The target was the N-terminal MTTase domain of RimO, the ribosomal protein uS12 methylthiotransferase of Chlamydia abortus. The site covered a helical stretch, the neighbouring strand and nearby loops, including the domain's C-terminal tail. All structures and outcomes here were computed predictions, not experimental measurements.

Target sequence: NKIHFISLGCSRNLVDSEVMLGILLKAGYEATELLREADYLILNTCGFLKAARDESTDYLQRIINEKKETAKIILTGCMVSKHKEELKPWLPYVHYVLGSGDVEHILSAIESKES

Starting nanobody: QVQLQESGGGLVQPGGSLRLSCAASGFISSDSIMSWVRQAPGEGREWVSYIFLDDGSTYYADSVKGRFTIARDNVKNTLYLLMDSLKSDDTAVYYCARQPVHWDTSYEVSGPDVWGQGTQVTVSS

A model of the two together, with the target as the first chain:
Amino acid sequence: NKIHFISLGCSRNLVDSEVMLGILLKAGYEATELLREADYLILNTCGFLKAARDESTDYLQRIINEKKETAKIILTGCMVSKHKEELKPWLPYVHYVLGSGDVEHILSAIESKES
Amino acid sequence: QVQLQESGGGLVQPGGSLRLSCAASGFISSDSIMSWVRQAPGEGREWVSYIFLDDGSTYYADSVKGRFTIARDNVKNTLYLLMDSLKSDDTAVYYCARQPVHWDTSYEVSGPDVWGQGTQVTVSS
Repeated sequence: NKIHFISLGCSRNLVDSEVMLGILLKAGYEATELLREADYLILNTCGFLKAARDESTDYLQRIINEKKETAKIILTGCMVSKHKEELKPWLPYVHYVLGSGDVEHILSAIESKES
Repeated sequence: QVQLQESGGGLVQPGGSLRLSCAASGFISSDSIMSWVRQAPGEGREWVSYIFLDDGSTYYADSVKGRFTIARDNVKNTLYLLMDSLKSDDTAVYYCARQPVHWDTSYEVSGPDVWGQGTQVTVSS
């Protein structure tokens, strides 16, 4: 089970990303630098500025285009709760949306998939 | 329990048009996304068009924008995909799908929980 972590924008997002990555590595997940290898892609979005929101949605589109078919996308970061209407076009491709205050729940979000 | 059944596929020449229908049996909550998803042989699934039932907003893949139109008839509980200016690249099995959206909960977007059986669209000269 490989993860690819993308942290966009500000220093707060970087801190949250390090926390989430640490939780996943401790649980036995393996990090990869290759988007196409990942089983889970975690995108930590930034919502403070329009340009940052555009960067987030551009990256999300790239993930959708390049990920392996079985890989799952998890969105987090402040764009998720503050600008969700801008994310609607991509929501069908997303597995889980995790609020920025809930970073300690990243493991639960990844493991919530059943069926 | 919701069931979805597609119809309207067939063989058509390039430049032609088709209308796909997806009849739903059972209740579909307004917090759902209804989607048309296509899959060509040996390819992954592509979300072609979708509609959010809460506000009626519609979305299209760039590959079909301007040529395809999604519409819903709430009285007949039927979703449509109107396809114009068809190209060989549009050849695929087209599926209707329902996906719940939970805007007020943190943040599980389940993938589609209901799929139709699919209808074949073939664009060939």

Numbering runs sequentially along each chain rather than by an antibody scheme. Initially, the binder's framework Trp47 and CDR2 aromatics covered the target's helical stretch from Lys88 to Tyr93, while CDR3 lay along the strand around target Val97. Each variant was made from the best design so far, called the template, and compared with it.

Phe52Asp with Asp55Glu, both in CDR2, ranked worse. Binder Phe52 had rested against target Lys88 and Leu91, and Asp55 had formed a salt bridge with that lysine. The variant could not be placed reliably. A carboxylate probably suited the leucine poorly, but neither change was tested alone.

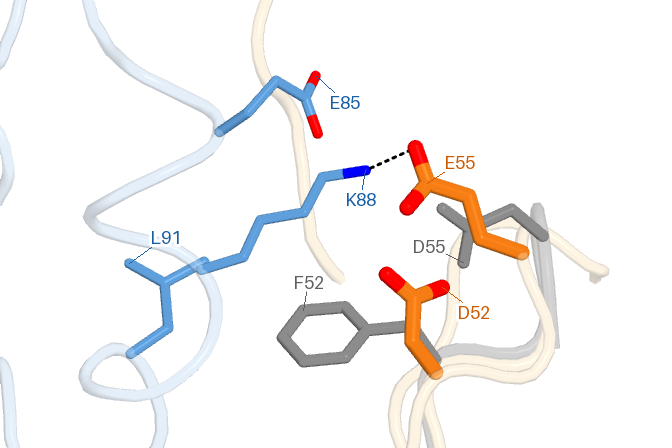
Phe52Asp and Asp55Glu near target Glu85, Lys88 and Leu91, with old side chains gray, new ones orange and target residues blue. These views use one predicted model apiece and draw its polar contacts as dashes; the description keeps to bonds found in a majority of the models.

Tyr107Gly in CDR3 left the ranking about the same, so tyrosine stayed. Glycine lost the side-chain contact with target Val97 but kept the backbone hydrogen bond to it, suggesting that the main chain mattered more here than the ring.

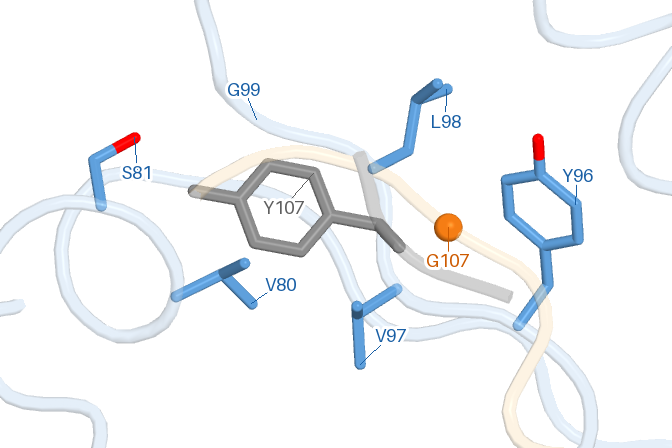
Tyr107Gly beside target Tyr96, Val97 and Leu98.

Glu108Pro ranked far better and became the template. The glutamate had touched target Tyr96 while sitting close to the like-charged target Glu114. Proline kept the Tyr96 contact without the charge, and binder Ser106 and Val109 gained packing against target Leu98 and His95, respectively, although Trp47 lost a hydrogen bond. Relief of repulsion was a likely cause, and proline's restricted backbone may also have steadied the loop.

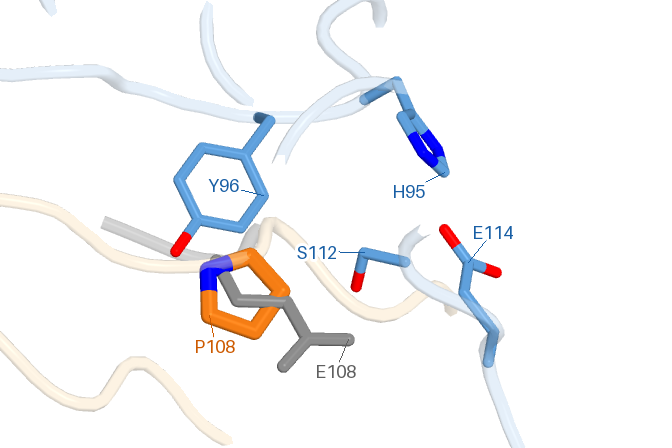
Glu108Pro near target Tyr96 and Glu114.

Combining Thr105Arg and Tyr107Phe gave a worse ranking. Binder Thr105 had hydrogen-bonded to target Asp102 and the Gly99 backbone, whereas arginine found no lasting partner. Phenylalanine preserved the backbone bond to target Val97 and also reached Leu91, so losing the threonine's bonds seemed the likelier cost.

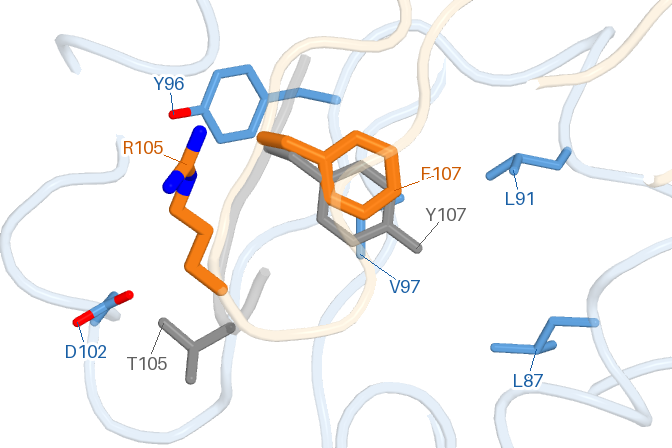
Thr105Arg and Tyr107Phe with target Leu91, Val97 and Asp102.

With Ser110Thr, the ranking was essentially unchanged, and the template was kept. Serine had made no consistent contact, while threonine formed backbone hydrogen bonds with target Ser115. Bonds to a presumably mobile chain end may have been worth little.

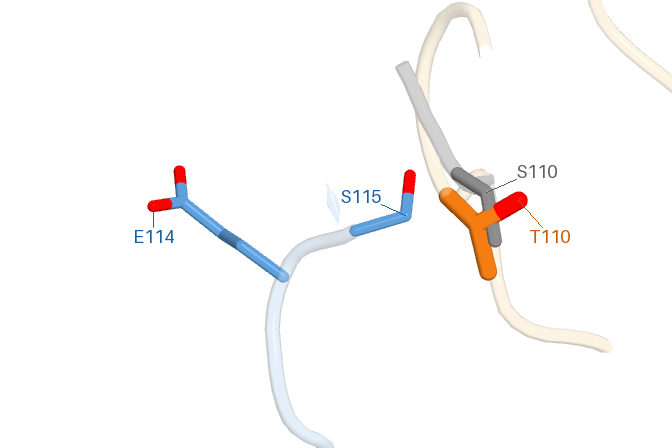
Ser110Thr beside target Glu114 and Ser115.

The variant carrying Ser106Trp and Pro108Met ranked worse. Binder Ser106 had hydrogen-bonded to target Asp102 and the Gly99 backbone. Tryptophan traded those bonds for a backbone bond to target Leu98 and extended to His105, while methionine left target Tyr96 for Leu91 and Val97. The binder shifted, and its Thr105 lost the bond to target Gly99. The larger side chains perhaps pushed CDR3 out of its fit along the strand.

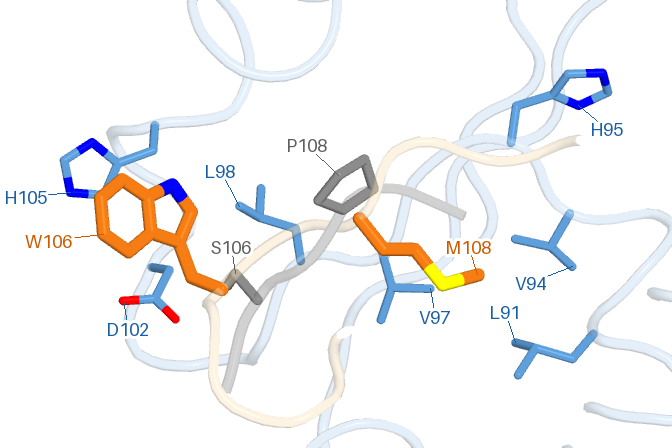
Ser106Trp and Pro108Met among target Leu91, Val97, Leu98, Asp102 and His105.

Val109Leu plus Ser110Tyr ranked better, and both were carried forward. Like valine, leucine nestled against target Leu91 and Val94 and made a backbone bond to His95. Tyrosine, at a previously unengaged position, lay along target Ser112, Lys113 and Glu114 and hydrogen-bonded to the Lys113 backbone. Its broad contact with the tail plausibly helped, though leucine may have contributed too.

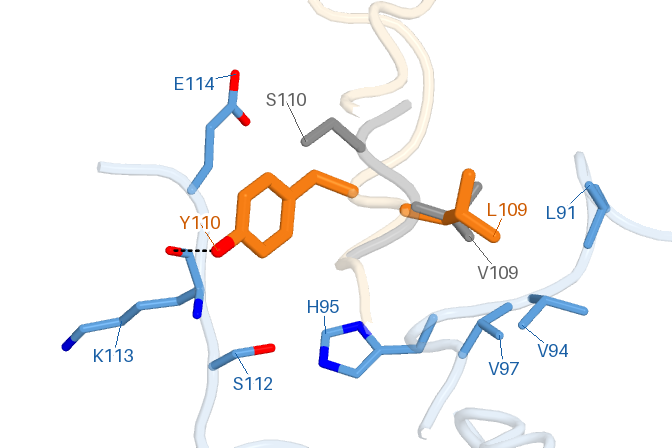
Val109Leu and Ser110Tyr with target Leu91, Val94 and Ser112 through Glu114.

Phe52His together with Ser106Thr ranked far worse, and no dependable binding mode was predicted. Histidine offered a more polar ring where phenylalanine had met target Lys88 and Leu91. Threonine added a methyl group where serine had fitted against target Leu98, Gly99 and Asp102. Either could have been responsible.

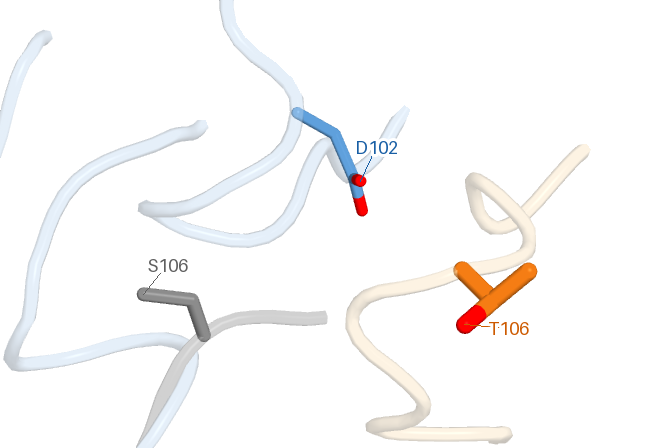
Ser106Thr near target Asp102, with the old binder overlaid on the new pose.

Changing the binder by Tyr110Asp made it rank worse. Of the tyrosine's contacts with the target tail, only the one with Glu114 survived. The shorter side chain covered less surface, and an acid probably made a poor neighbour for that glutamate.

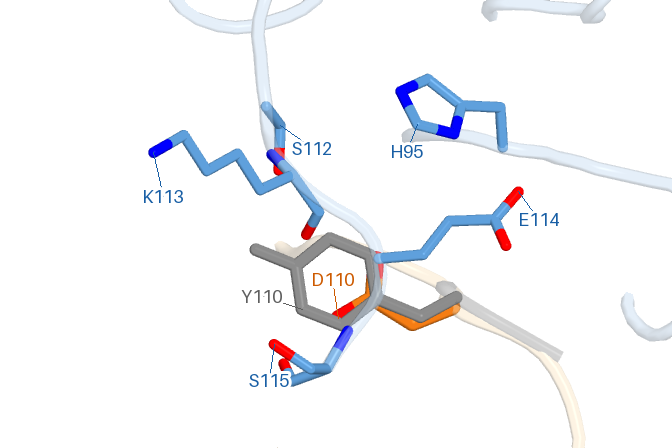
Tyr110Asp beside target Ser112, Lys113 and Glu114.

Tyr110Asn ranked far worse. Asparagine touched target Glu114 and hydrogen-bonded to His95 but gave up Ser112 and Lys113, and binder Thr105 lost its bond to target Gly99. Since a neutral residue also fell short, the missing ring explained both replacements better than charge did. The contacts did not clearly show why asparagine cost more.

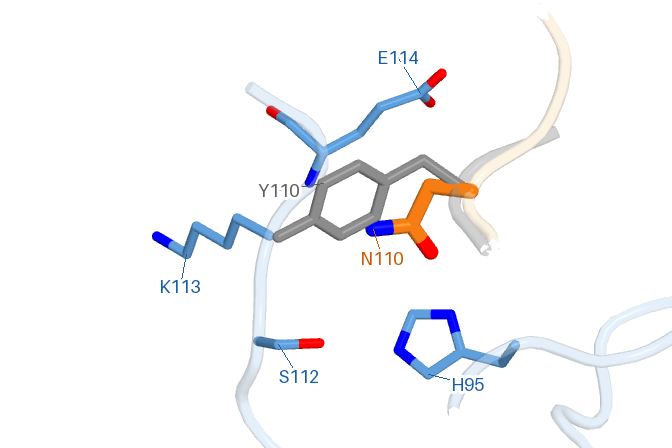
Tyr110Asn with target His95 and Ser112 through Glu114.

Pairing Tyr59Trp in CDR2 with Ser106Trp produced a far worse ranking. Binder Tyr59 had leaned on target Lys88 and Pro89, and Ser106 had bonded to target Gly99 and Asp102. The new complex was too uncertain to read contacts from. Both variants with tryptophan at 106 had lost ground, hinting at limited room, but each carried another change.

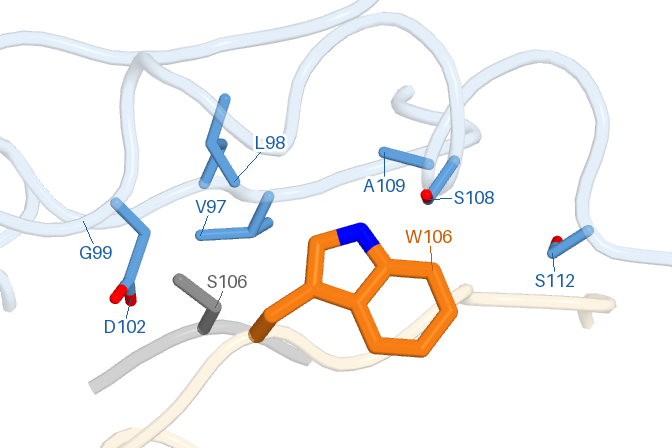
Ser106Trp near target Leu98, Gly99 and Asp102.

Trp103Tyr in CDR3 ranked better and joined the template. Tryptophan had contacted target Lys84, Lys88 and Leu91, whereas tyrosine kept only Leu91. Binder Asp55 also came near the like-charged target Glu85. These contacts did not explain the gain, although a smaller ring may have sat more easily beside the helix.

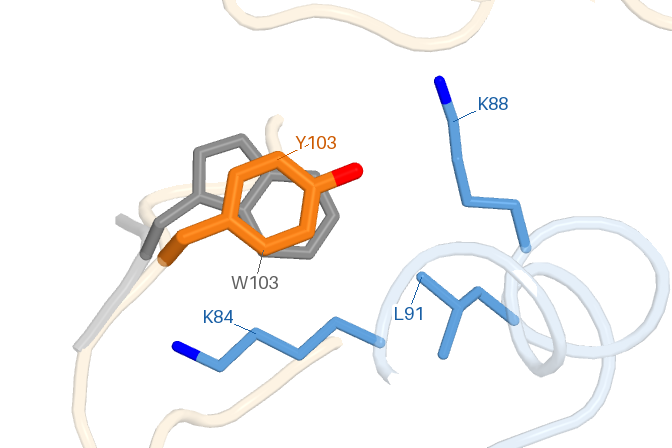
Trp103Tyr beside target Lys84, Lys88 and Leu91.

The Leu109Thr variant ranked worse. Threonine retained the main-chain pairing with target His95 and added hydrogen bonds to the Val94 and His95 backbone, but lost leucine's packing against target Leu91 and Val94. Extra polar bonds apparently could not replace hydrophobic contact on this patch.

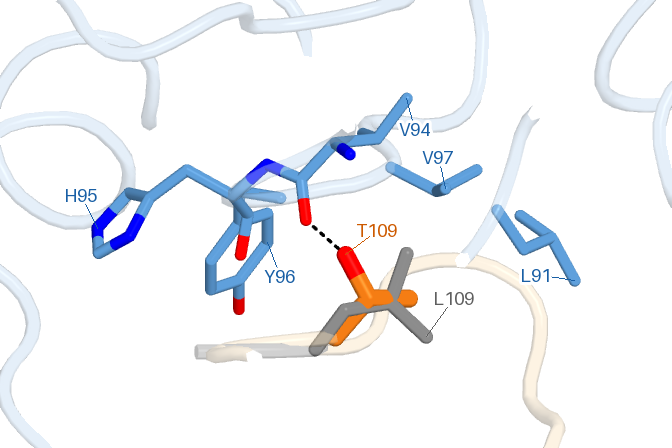
Leu109Thr with target Leu91, Val94 and His95.

Tyr59Gly and Tyr107Ile together ranked far worse, leaving the binder's placement unresolved. Glycine removed the ring that had covered target Lys88 and Pro89, and isoleucine put a branched side chain where tyrosine had paired with target Val97. Because position 107 had earlier tolerated losing its ring, suspicion fell more on Tyr59Gly, though that change was never isolated.

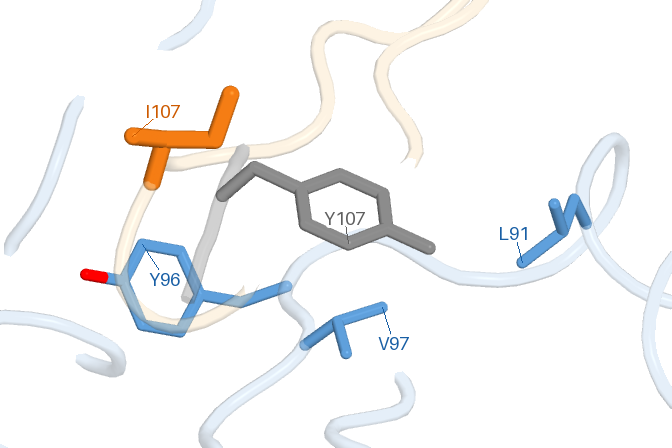
Tyr107Ile near target Leu91, Tyr96 and Val97.

The best design carried Trp103Tyr, Glu108Pro, Val109Leu and Ser110Tyr, all in CDR3. It ranked far better than the starting nanobody and had a confidently predicted interface.

Final sequence: QVQLQESGGGLVQPGGSLRLSCAASGFISSDSIMSWVRQAPGEGREWVSYIFLDDGSTYYADSVKGRFTIARDNVKNTLYLLMDSLKSDDTAVYYCARQPVHYDTSYPLYGPDVWGQGTQVTVSS

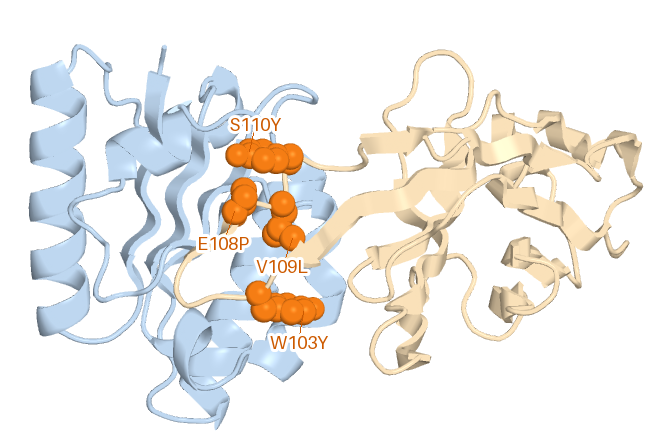
The whole final complex, with the target pale blue, the binder pale orange and the changed side chains as orange spheres.

Overall, the predictions favored a CDR3 whose backbone paired with target His95, Val97 and Gly99. Along that loop, they preferred proline to glutamate at 108, a hydrophobic side chain at 109 against target Leu91 and Val94, tyrosine at 110 across the tail, and tyrosine over tryptophan at 103. The side chain at 107 seemed to matter less.

On the weaker evidence of paired changes, they also favored keeping the binder's small, polar Thr105 and Ser106 near target Gly99 and Asp102, and its aromatic Phe52 and Tyr59 on the helical stretch, alongside the unvaried Trp47 and Tyr50. They disfavored acids near target Glu114, short polar replacements at binder 109 or 110 and, more tentatively, added bulk at 105 or 106.